How does a binder grip a surface where bare rings sit among amides and charges? The site studied here, on the bacterial protein molybdopterin-guanine dinucleotide biosynthesis protein A (possibly only one domain of it), poses that problem. Its helices present P42, D47, Y48 and Q51, its strands K53 and Q62, and its loops N45, W63, P64, N65 and G66. Y48, W63 and the prolines offer flat or greasy surfaces to cover, while the polar residues around them lose water when buried and need something in return.

Target sequence: MLQDITFVEPLNNYQLHLRFEDNLEGIIDLQKQIEFSGVFEPLKNPDYFAQVKVNPELGTIQWPNGADLDPDVLYAALEI

The binder is a nanobody, a single antibody domain that reaches its target mainly through three loops, CDR1 to CDR3. Residues are numbered sequentially along each chain.

Starting binder: EVQLVESGGGLVQAGGSLRLSCVASGISFNLDTMAWYRQPPGNERDWVATIVGSSTYYADSVKGRFTVSRDNAKNTLYLQMNSLEPEDTATYYCWDWDADIWGQGTLVTVSS

Predicted structure:
Amino acid sequence: MLQDITFVEPLNNYQLHLRFEDNLEGIIDLQKQIEFSGVFEPLKNPDYFAQVKVNPELGTIQWPNGADLDPDVLYAALEI
Amino acid sequence: EVQLVESGGGLVQAGGSLRLSCVASGISFNLDTMAWYRQPPGNERDWVATIVGSSTYYADSVKGRFTVSRDNAKNTLYLQMNSLEPEDTATYYCWDWDADIWGQGTLVTVSS
Repeated sequence: MLQDITFVEPLNNYQLHLRFEDNLEGIIDLQKQIEFSGVFEPLKNPDYFAQVKVNPELGTIQWPNGADLDPDVLYAALEI
Repeated sequence: EVQLVESGGGLVQAGGSLRLSCVASGISFNLDTMAWYRQPPGNERDWVATIVGSSTYYADSVKGRFTVSRDNAKNTLYLQMNSLEPEDTATYYCWDWDADIWGQGTLVTVSS
């Protein structure tokens, strides 16, 4: 595990503002990173999408149905 | 101090129904984003249902059988459970997503 996510802010158009513990920070278009299907299907609803929080025990972001994302994937997306 | 208290659990025959309640006490809460989870004996806690505003979401295993609802005037979240199966046996917890507060749980036992 390279870095934990320490901050998330949901933005318009399914974008997320993320910051990692090493201070890497940026905006991800989540629609380009994952498919909104299965446990992620509720993300299609903007009000549900906006419920995202950091789970410090997992070191990543999570939604109310328990779905989470691999922080290493998100970190790599910001490095580009 | 804010607390969530579940009730309505008990022993029920397969095919039966139960309605669980989760009452928020202490400071009035906004119950916009709430969830039900369950923990089967000897297993990890599983997501059951979530309500966000007026929208509801369900785990595949309970879809069509369980309904989540809330009464904001009573600060109460409900879970209506129909067509219960032995696999639904678990301790059921409510969760206030915004406050990150869990209830103490209510045991549901479904006998065959």

In the starting model, W97 in CDR3 covers Q51, K53, Q62, W63 and P64. V52 and Y57 in CDR2 pack against the helix side, and T33 in CDR1 meets Q51 and P64. From the framework, Y37 hydrogen-bonds to the backbone of P64 and G66, and W47 packs on N65. Structures and outcomes alike are computed, not measured, so experiments may tell a different story.

Trial 1: Y57H

What happens when the binder's Y57 becomes histidine? In CDR2, Y57 packs on the target's P42 and Y48 and hydrogen-bonds to N45.

Prediction: Binding is expected to stay about the same, so the starting design remains the best design so far. H57 packs on P42, N45 and Y48 but loses the hydrogen bond, while nearby V52 gains packing on D47. Histidine is still a flat ring, which probably helps it keep the packing.

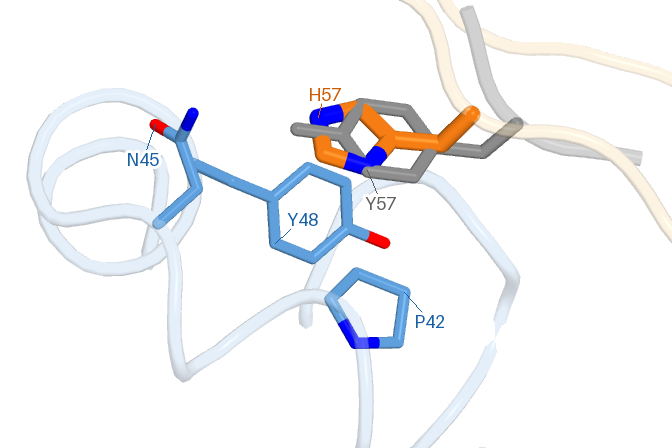
Y57H, with the old side chain in gray, the new one in orange and the target's P42, N45 and Y48 in blue. In every panel, a dashed line is a polar contact in that particular model; a bond that most other predictions lack is treated as absent in the text.

Trial 2: T50A

Does the binder need threonine at position 50? T50, at the start of CDR2, only grazes the target's Y48, P64 and N65.

Prediction: The substitution is predicted to improve binding, and T50A is carried forward. A50 has no steady contact with the target, so the contacts do not explain the gain. Perhaps a small, nonpolar side chain simply suits this spot better than a polar one with no firm partner.

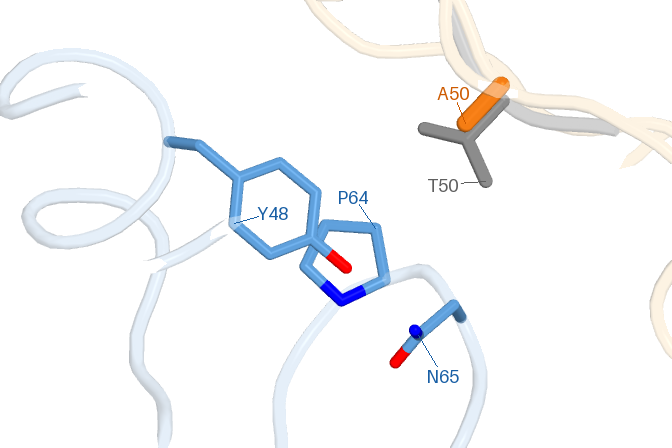
T50A, shown with the target's Y48, P64 and N65.

Trial 3: S55E

Can a longer, acidic side chain replace the binder's S55? This small CDR2 residue hydrogen-bonds to the target's N45.

Prediction: Computed binding is essentially unchanged, and the best design so far keeps S55. E55 makes only slight contact with N45, and the hydrogen bond is gone. That bond probably contributes little by itself, or glutamate makes up for it in a way the contacts do not show.

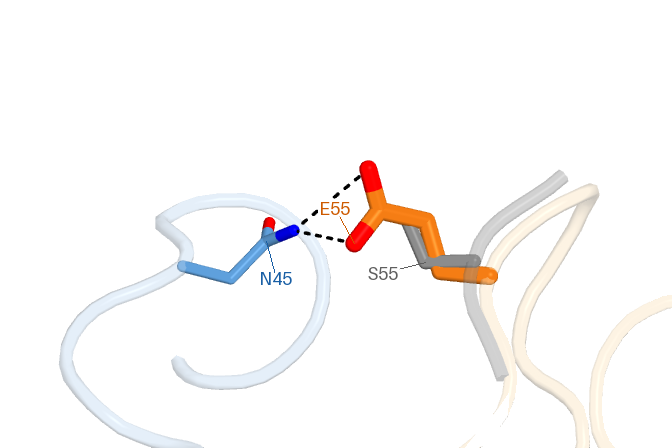
S55E, shown with the target's N45.

Trial 4: D98L

What if the acidic D98 of CDR3 becomes greasy? Its contact with the target is a hydrogen bond from its own backbone to K53, so the side chain is not what makes it.

Prediction: No real change in affinity is expected, and D98 stays. L98 lightly touches Q51 and K53, the backbone bond disappears, and neighboring W97 no longer packs on Q51. Leucine's greasy surface may offset some of what is lost.

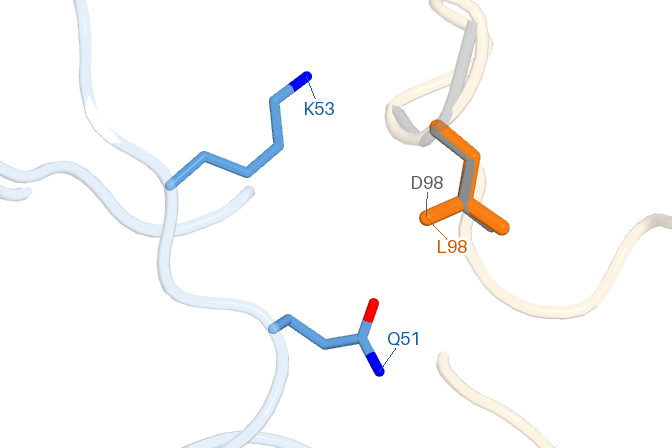
D98L, shown with the target's Q51 and K53.

Trial 5: T33I

Is it shape or polarity that matters at T33? This CDR1 threonine packs on the target's Q51 and P64 and also hydrogen-bonds to Q51. Isoleucine is branched too, but has no hydroxyl.

Prediction: The variant is expected to be a much weaker binder, so T33 stays. I33 still packs on both residues, but the hydrogen bond is lost. The likely reason is that Q51, a polar side chain, is left facing a greasy one that cannot bond with it.

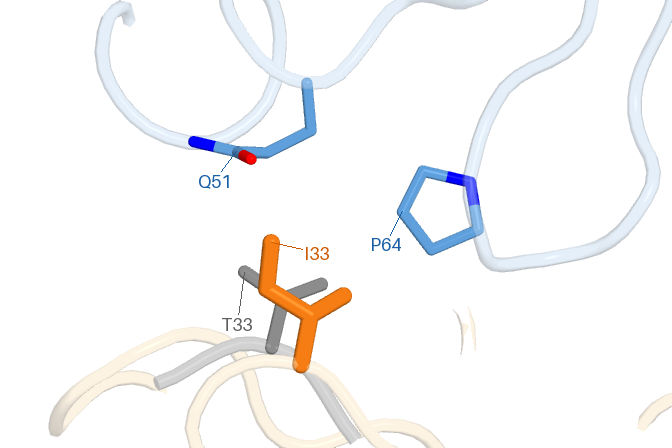
T33I, shown with the target's Q51 and P64.

Trial 6: Y57R

Could a long, positively charged side chain do the work of Y57? The tyrosine packs on the target's P42 and Y48 and hydrogen-bonds to N45.

Prediction: The predicted effect is strongly negative, and Y57 is kept. The model does not settle on a dependable placement for this variant, so no new contacts can be read from it. Arginine's charge and flexibility are probably a poor substitute for a flat ring here.

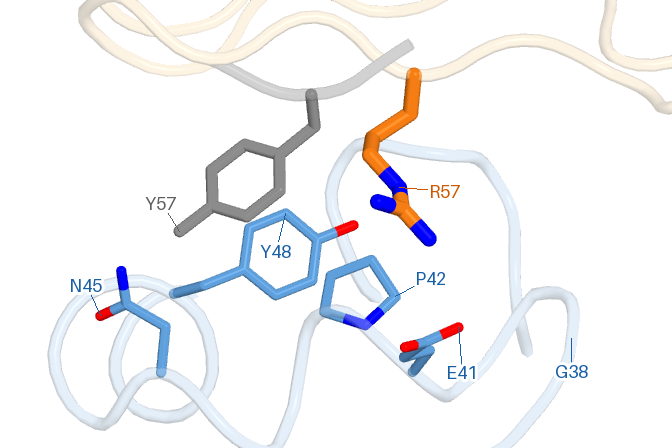
Y57R, shown with the target's G38, E41, P42, N45 and Y48.

Trial 7: S55R

How does position 55 take a long side chain with a positive charge? S55 hydrogen-bonds to the target's N45.

Prediction: Predicted affinity decreases, and S55 remains in the best design so far. R55 packs on N45 without a hydrogen bond, and neighboring Y57 loses its own bond to N45. Bulk and positive charge may both disturb this corner; S55E suggests that losing the serine's bond is not enough to explain the drop.

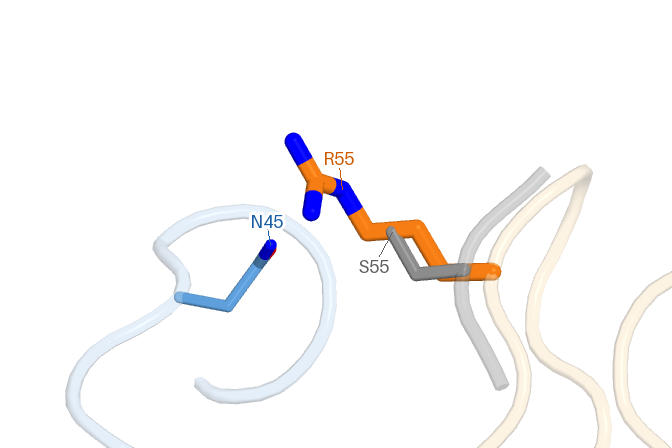
S55R, shown with the target's N45.

Trial 8: Y57V

Can a small, greasy side chain stand in for the ring of Y57, which packs on P42 and Y48 and hydrogen-bonds to N45?

Prediction: The design is expected to bind about as well as before, so Y57 stays. V57 still packs on P42 and Y48 but gives up the hydrogen bond. Around it, Y37 gains packing on N65, W47 on P42 and V52 on D47. These added contacts may make up for the smaller side chain.

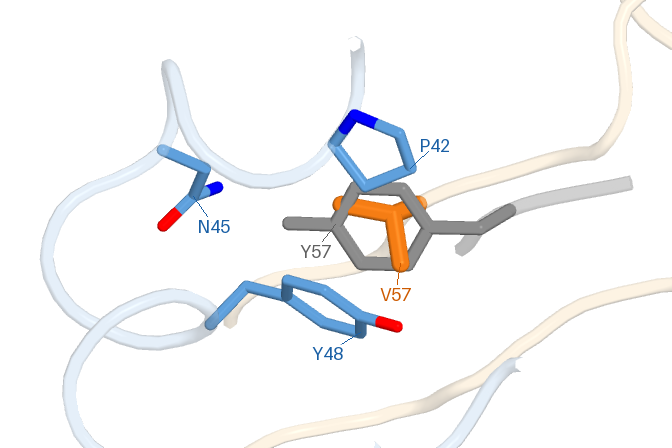
Y57V, shown with the target's P42, N45 and Y48.

Trial 9: V52I

Is there room for one more carbon at V52? This CDR2 valine packs on the target's Y48 and Q51.

Prediction: Computed binding goes down sharply, and V52 is retained. I52 packs on the same two residues, so the contacts do not account for the loss. Crowding by the larger side chain is a plausible cause, but only an inference.

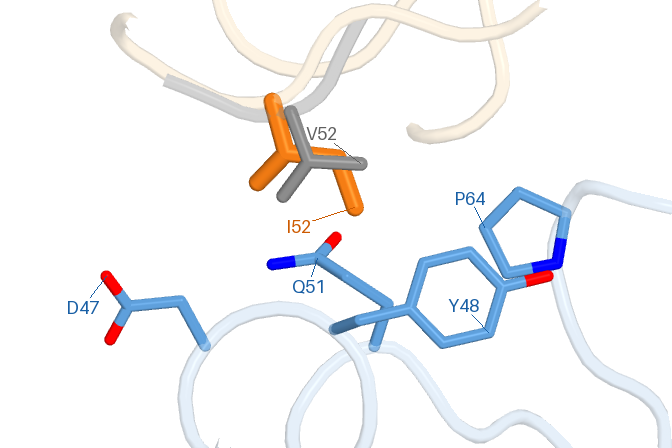
V52I, shown with the target's D47, Y48, Q51 and P64.

Trial 10: Y57L

Valine has been tried at position 57; what about leucine, which is larger but still has no ring? The residue it replaces, Y57, packs on P42 and Y48 and hydrogen-bonds to N45.

Prediction: The substitution is predicted to impair binding badly, and Y57 stays. L57 packs on P42 and Y48 without the hydrogen bond, just as V57 does. Unlike valine, though, it brings no new packing from its neighbors, which may be part of the difference.

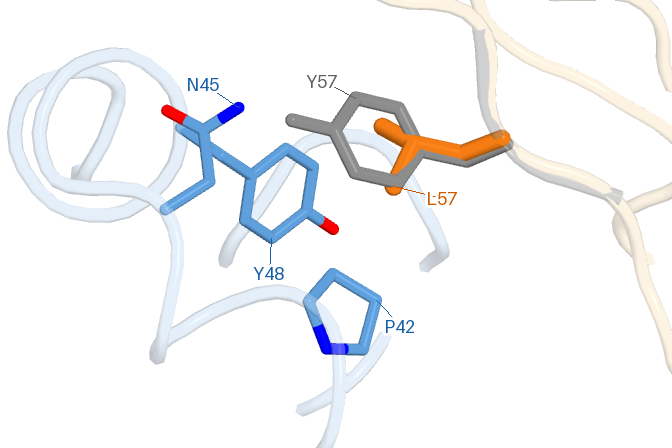
Y57L, shown with the target's P42, N45 and Y48.

Trial 11: Y57F

What is the hydroxyl of Y57 worth? Phenylalanine keeps the ring that packs on P42 and Y48 but cannot make the side-chain hydrogen bond to N45.

Prediction: This variant is expected to be a stronger binder, and Y57F joins T50A in the best design so far. F57 packs on P42, N45 and Y48, and V52 gains packing on D47. The ring probably matters more than the hydroxyl, whose single bond may not repay the cost of burying a polar group.

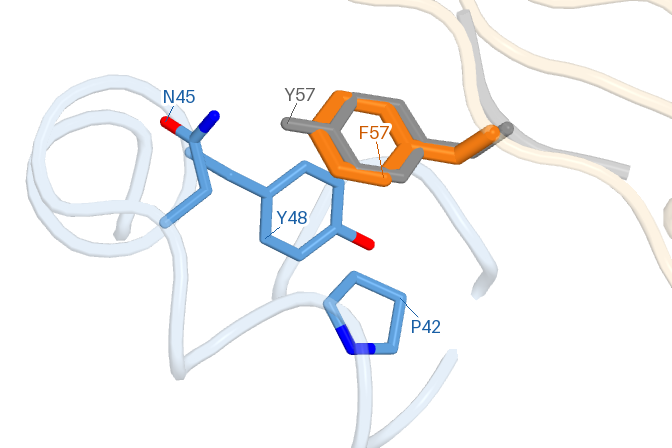
Y57F, shown with the target's P42, N45 and Y48.

Trial 12: V52I

With F57 in place, does position 52 respond differently to isoleucine? V52 now packs on D47, Y48 and Q51.

Prediction: Again a much weaker binder is expected, and V52 stays. I52 keeps Y48 and Q51 but loses D47, and T33 no longer packs on P64. The extra bulk may push neighboring parts out of place.

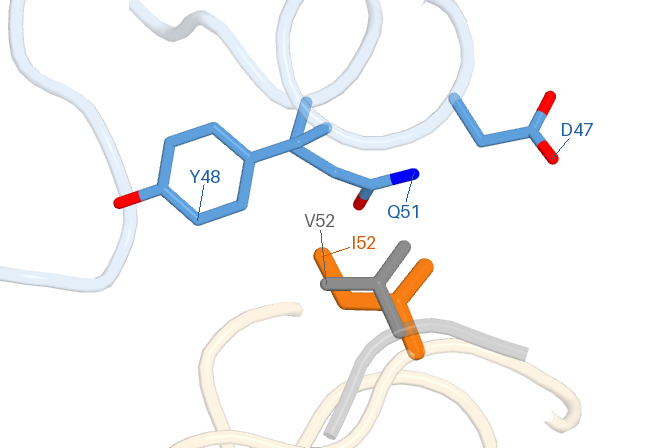
V52I beside F57, shown with the target's D47, Y48 and Q51.

Trial 13: W97L

Can a smaller greasy side chain replace W97, the broad ring of CDR3? Its side chain hydrogen-bonds to the backbone of Q51 and packs on K53, Q62, W63 and P64, while its own backbone bonds to K53.

Prediction: Predicted affinity falls steeply, and W97 is kept. The model finds no reliable placement for the variant, so its contacts are unknown. Leucine has neither the tryptophan's broad surface nor its ability to hydrogen-bond, which probably explains much of the loss.

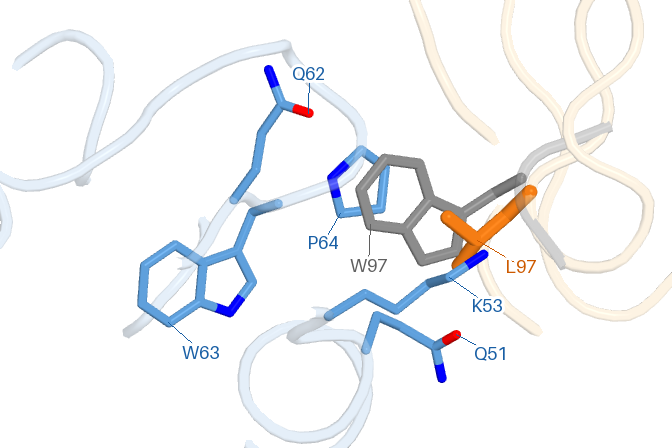
W97L, laid onto the earlier design's pose, with the target's Q51, K53, Q62, W63 and P64.

Trial 14: W97I

Does a branched side chain fare differently at W97? The contacts at stake are the same: Q51, K53, Q62, W63 and P64.

Prediction: The predicted effect is strongly negative once more, and W97 stays. Here too, the modelled pose is not trustworthy enough to yield contacts. Isoleucine shares leucine's limits: it is small, and it has no ring and no polar group.

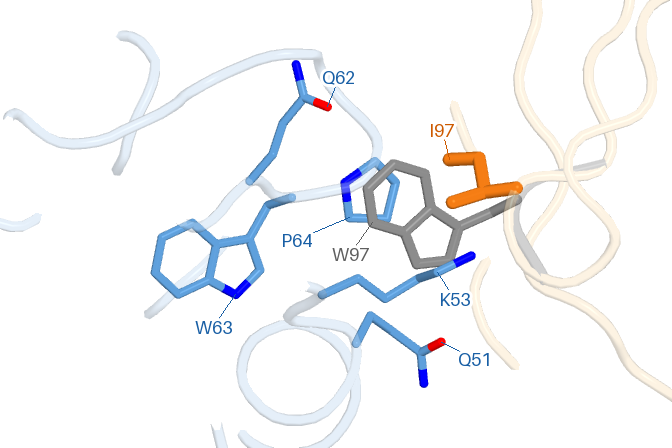
W97I, laid onto the earlier design's pose, with the target's Q51, K53, Q62, W63 and P64.

Trial 15: D98Y

Would a large ring with a hydroxyl add something at D98, whose backbone hydrogen-bonds to K53?

Prediction: The variant is expected to bind less well, and D98 remains. Y98 keeps the backbone bond to K53 and adds a hydrogen bond to Q51, so the contacts alone would not suggest a loss. The bulky ring may carry a cost that they do not reveal.

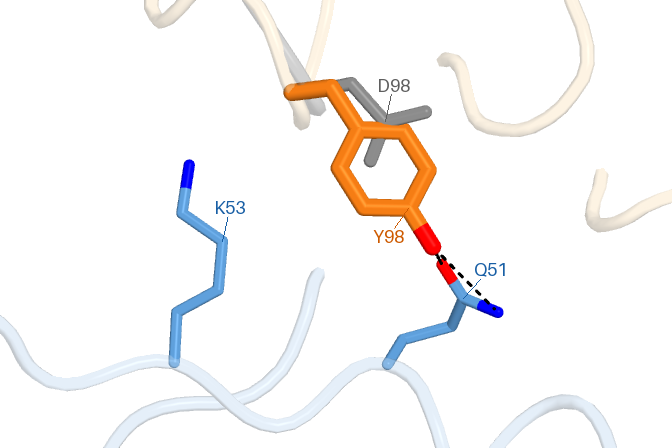
D98Y, shown with the target's Q51 and K53.

Trial 16: F29I

Can a residue that does not touch the target still matter? F29 lies in CDR1 and makes no steady contact with it.

Prediction: Computed binding goes up, and F29I is carried forward. I29 makes no steady contact either, so any benefit is presumably indirect, perhaps through the way the smaller side chain sits within the binder. The contacts cannot confirm this.

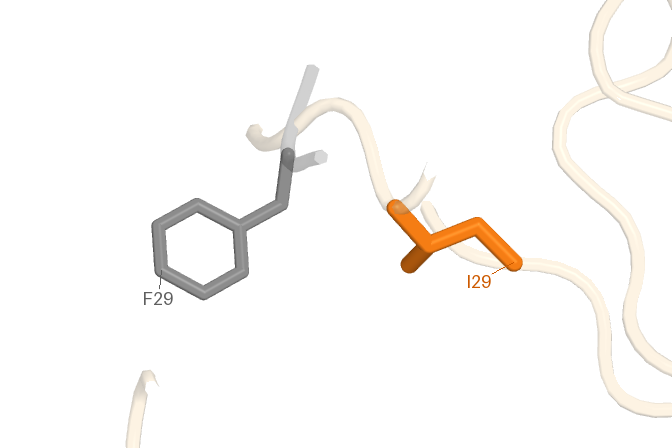
F29I, with the old binder laid onto the new pose; no target residue is close enough to be drawn.

The overall best design carries T50A/Y57F/F29I and is predicted to bind far better than the start.

Final binder: EVQLVESGGGLVQAGGSLRLSCVASGISINLDTMAWYRQPPGNERDWVAAIVGSSTFYADSVKGRFTVSRDNAKNTLYLQMNSLEPEDTATYYCWDWDADIWGQGTLVTVSS

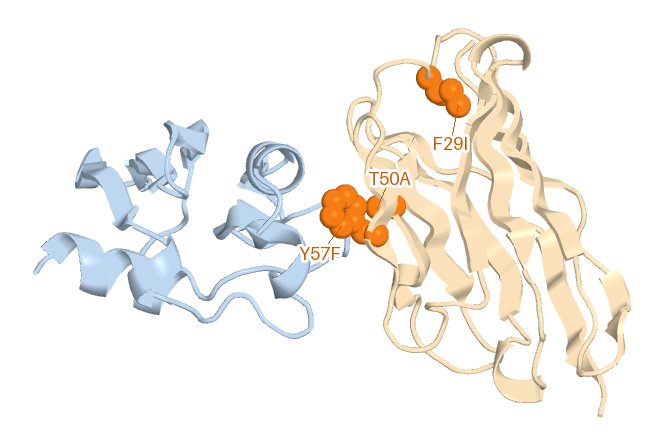
The whole final complex, with the target in pale blue, the binder in pale orange and the side chains that differ from the start as orange spheres.

What this target wants from a binder

The predictions favor a broad aromatic side chain at 97, where tryptophan covers K53, Q62, W63 and P64 and also bonds to the backbone of Q51. Neither leucine nor isoleucine replaces it. At 33 they favor threonine, which can both pack and hydrogen-bond to Q51; isoleucine only packs. At 52 they favor valine, since isoleucine is costly with either Y57 or F57 beside it.

Position 57 sits against P42 and Y48, and phenylalanine is the best choice tried. Histidine and valine roughly match tyrosine, so a ring is helpful but not strictly required. Leucine and arginine are best avoided.

At 55, small serine is a safe choice: glutamate is neutral and arginine harmful. At 98, aspartate can give way to leucine without much change, but tyrosine is unfavorable despite its extra hydrogen bond. Alanine at 50 and isoleucine at 29 are both favored without steady contacts of their own, so their reasons remain open. Y37 and W47 also touch the target, but no substitution tests them.

The broader lesson is to match both shape and polarity, and to be wary of added bulk. A hydrogen bond may matter greatly at one position, as at T33, and be dispensable at another, as at Y57.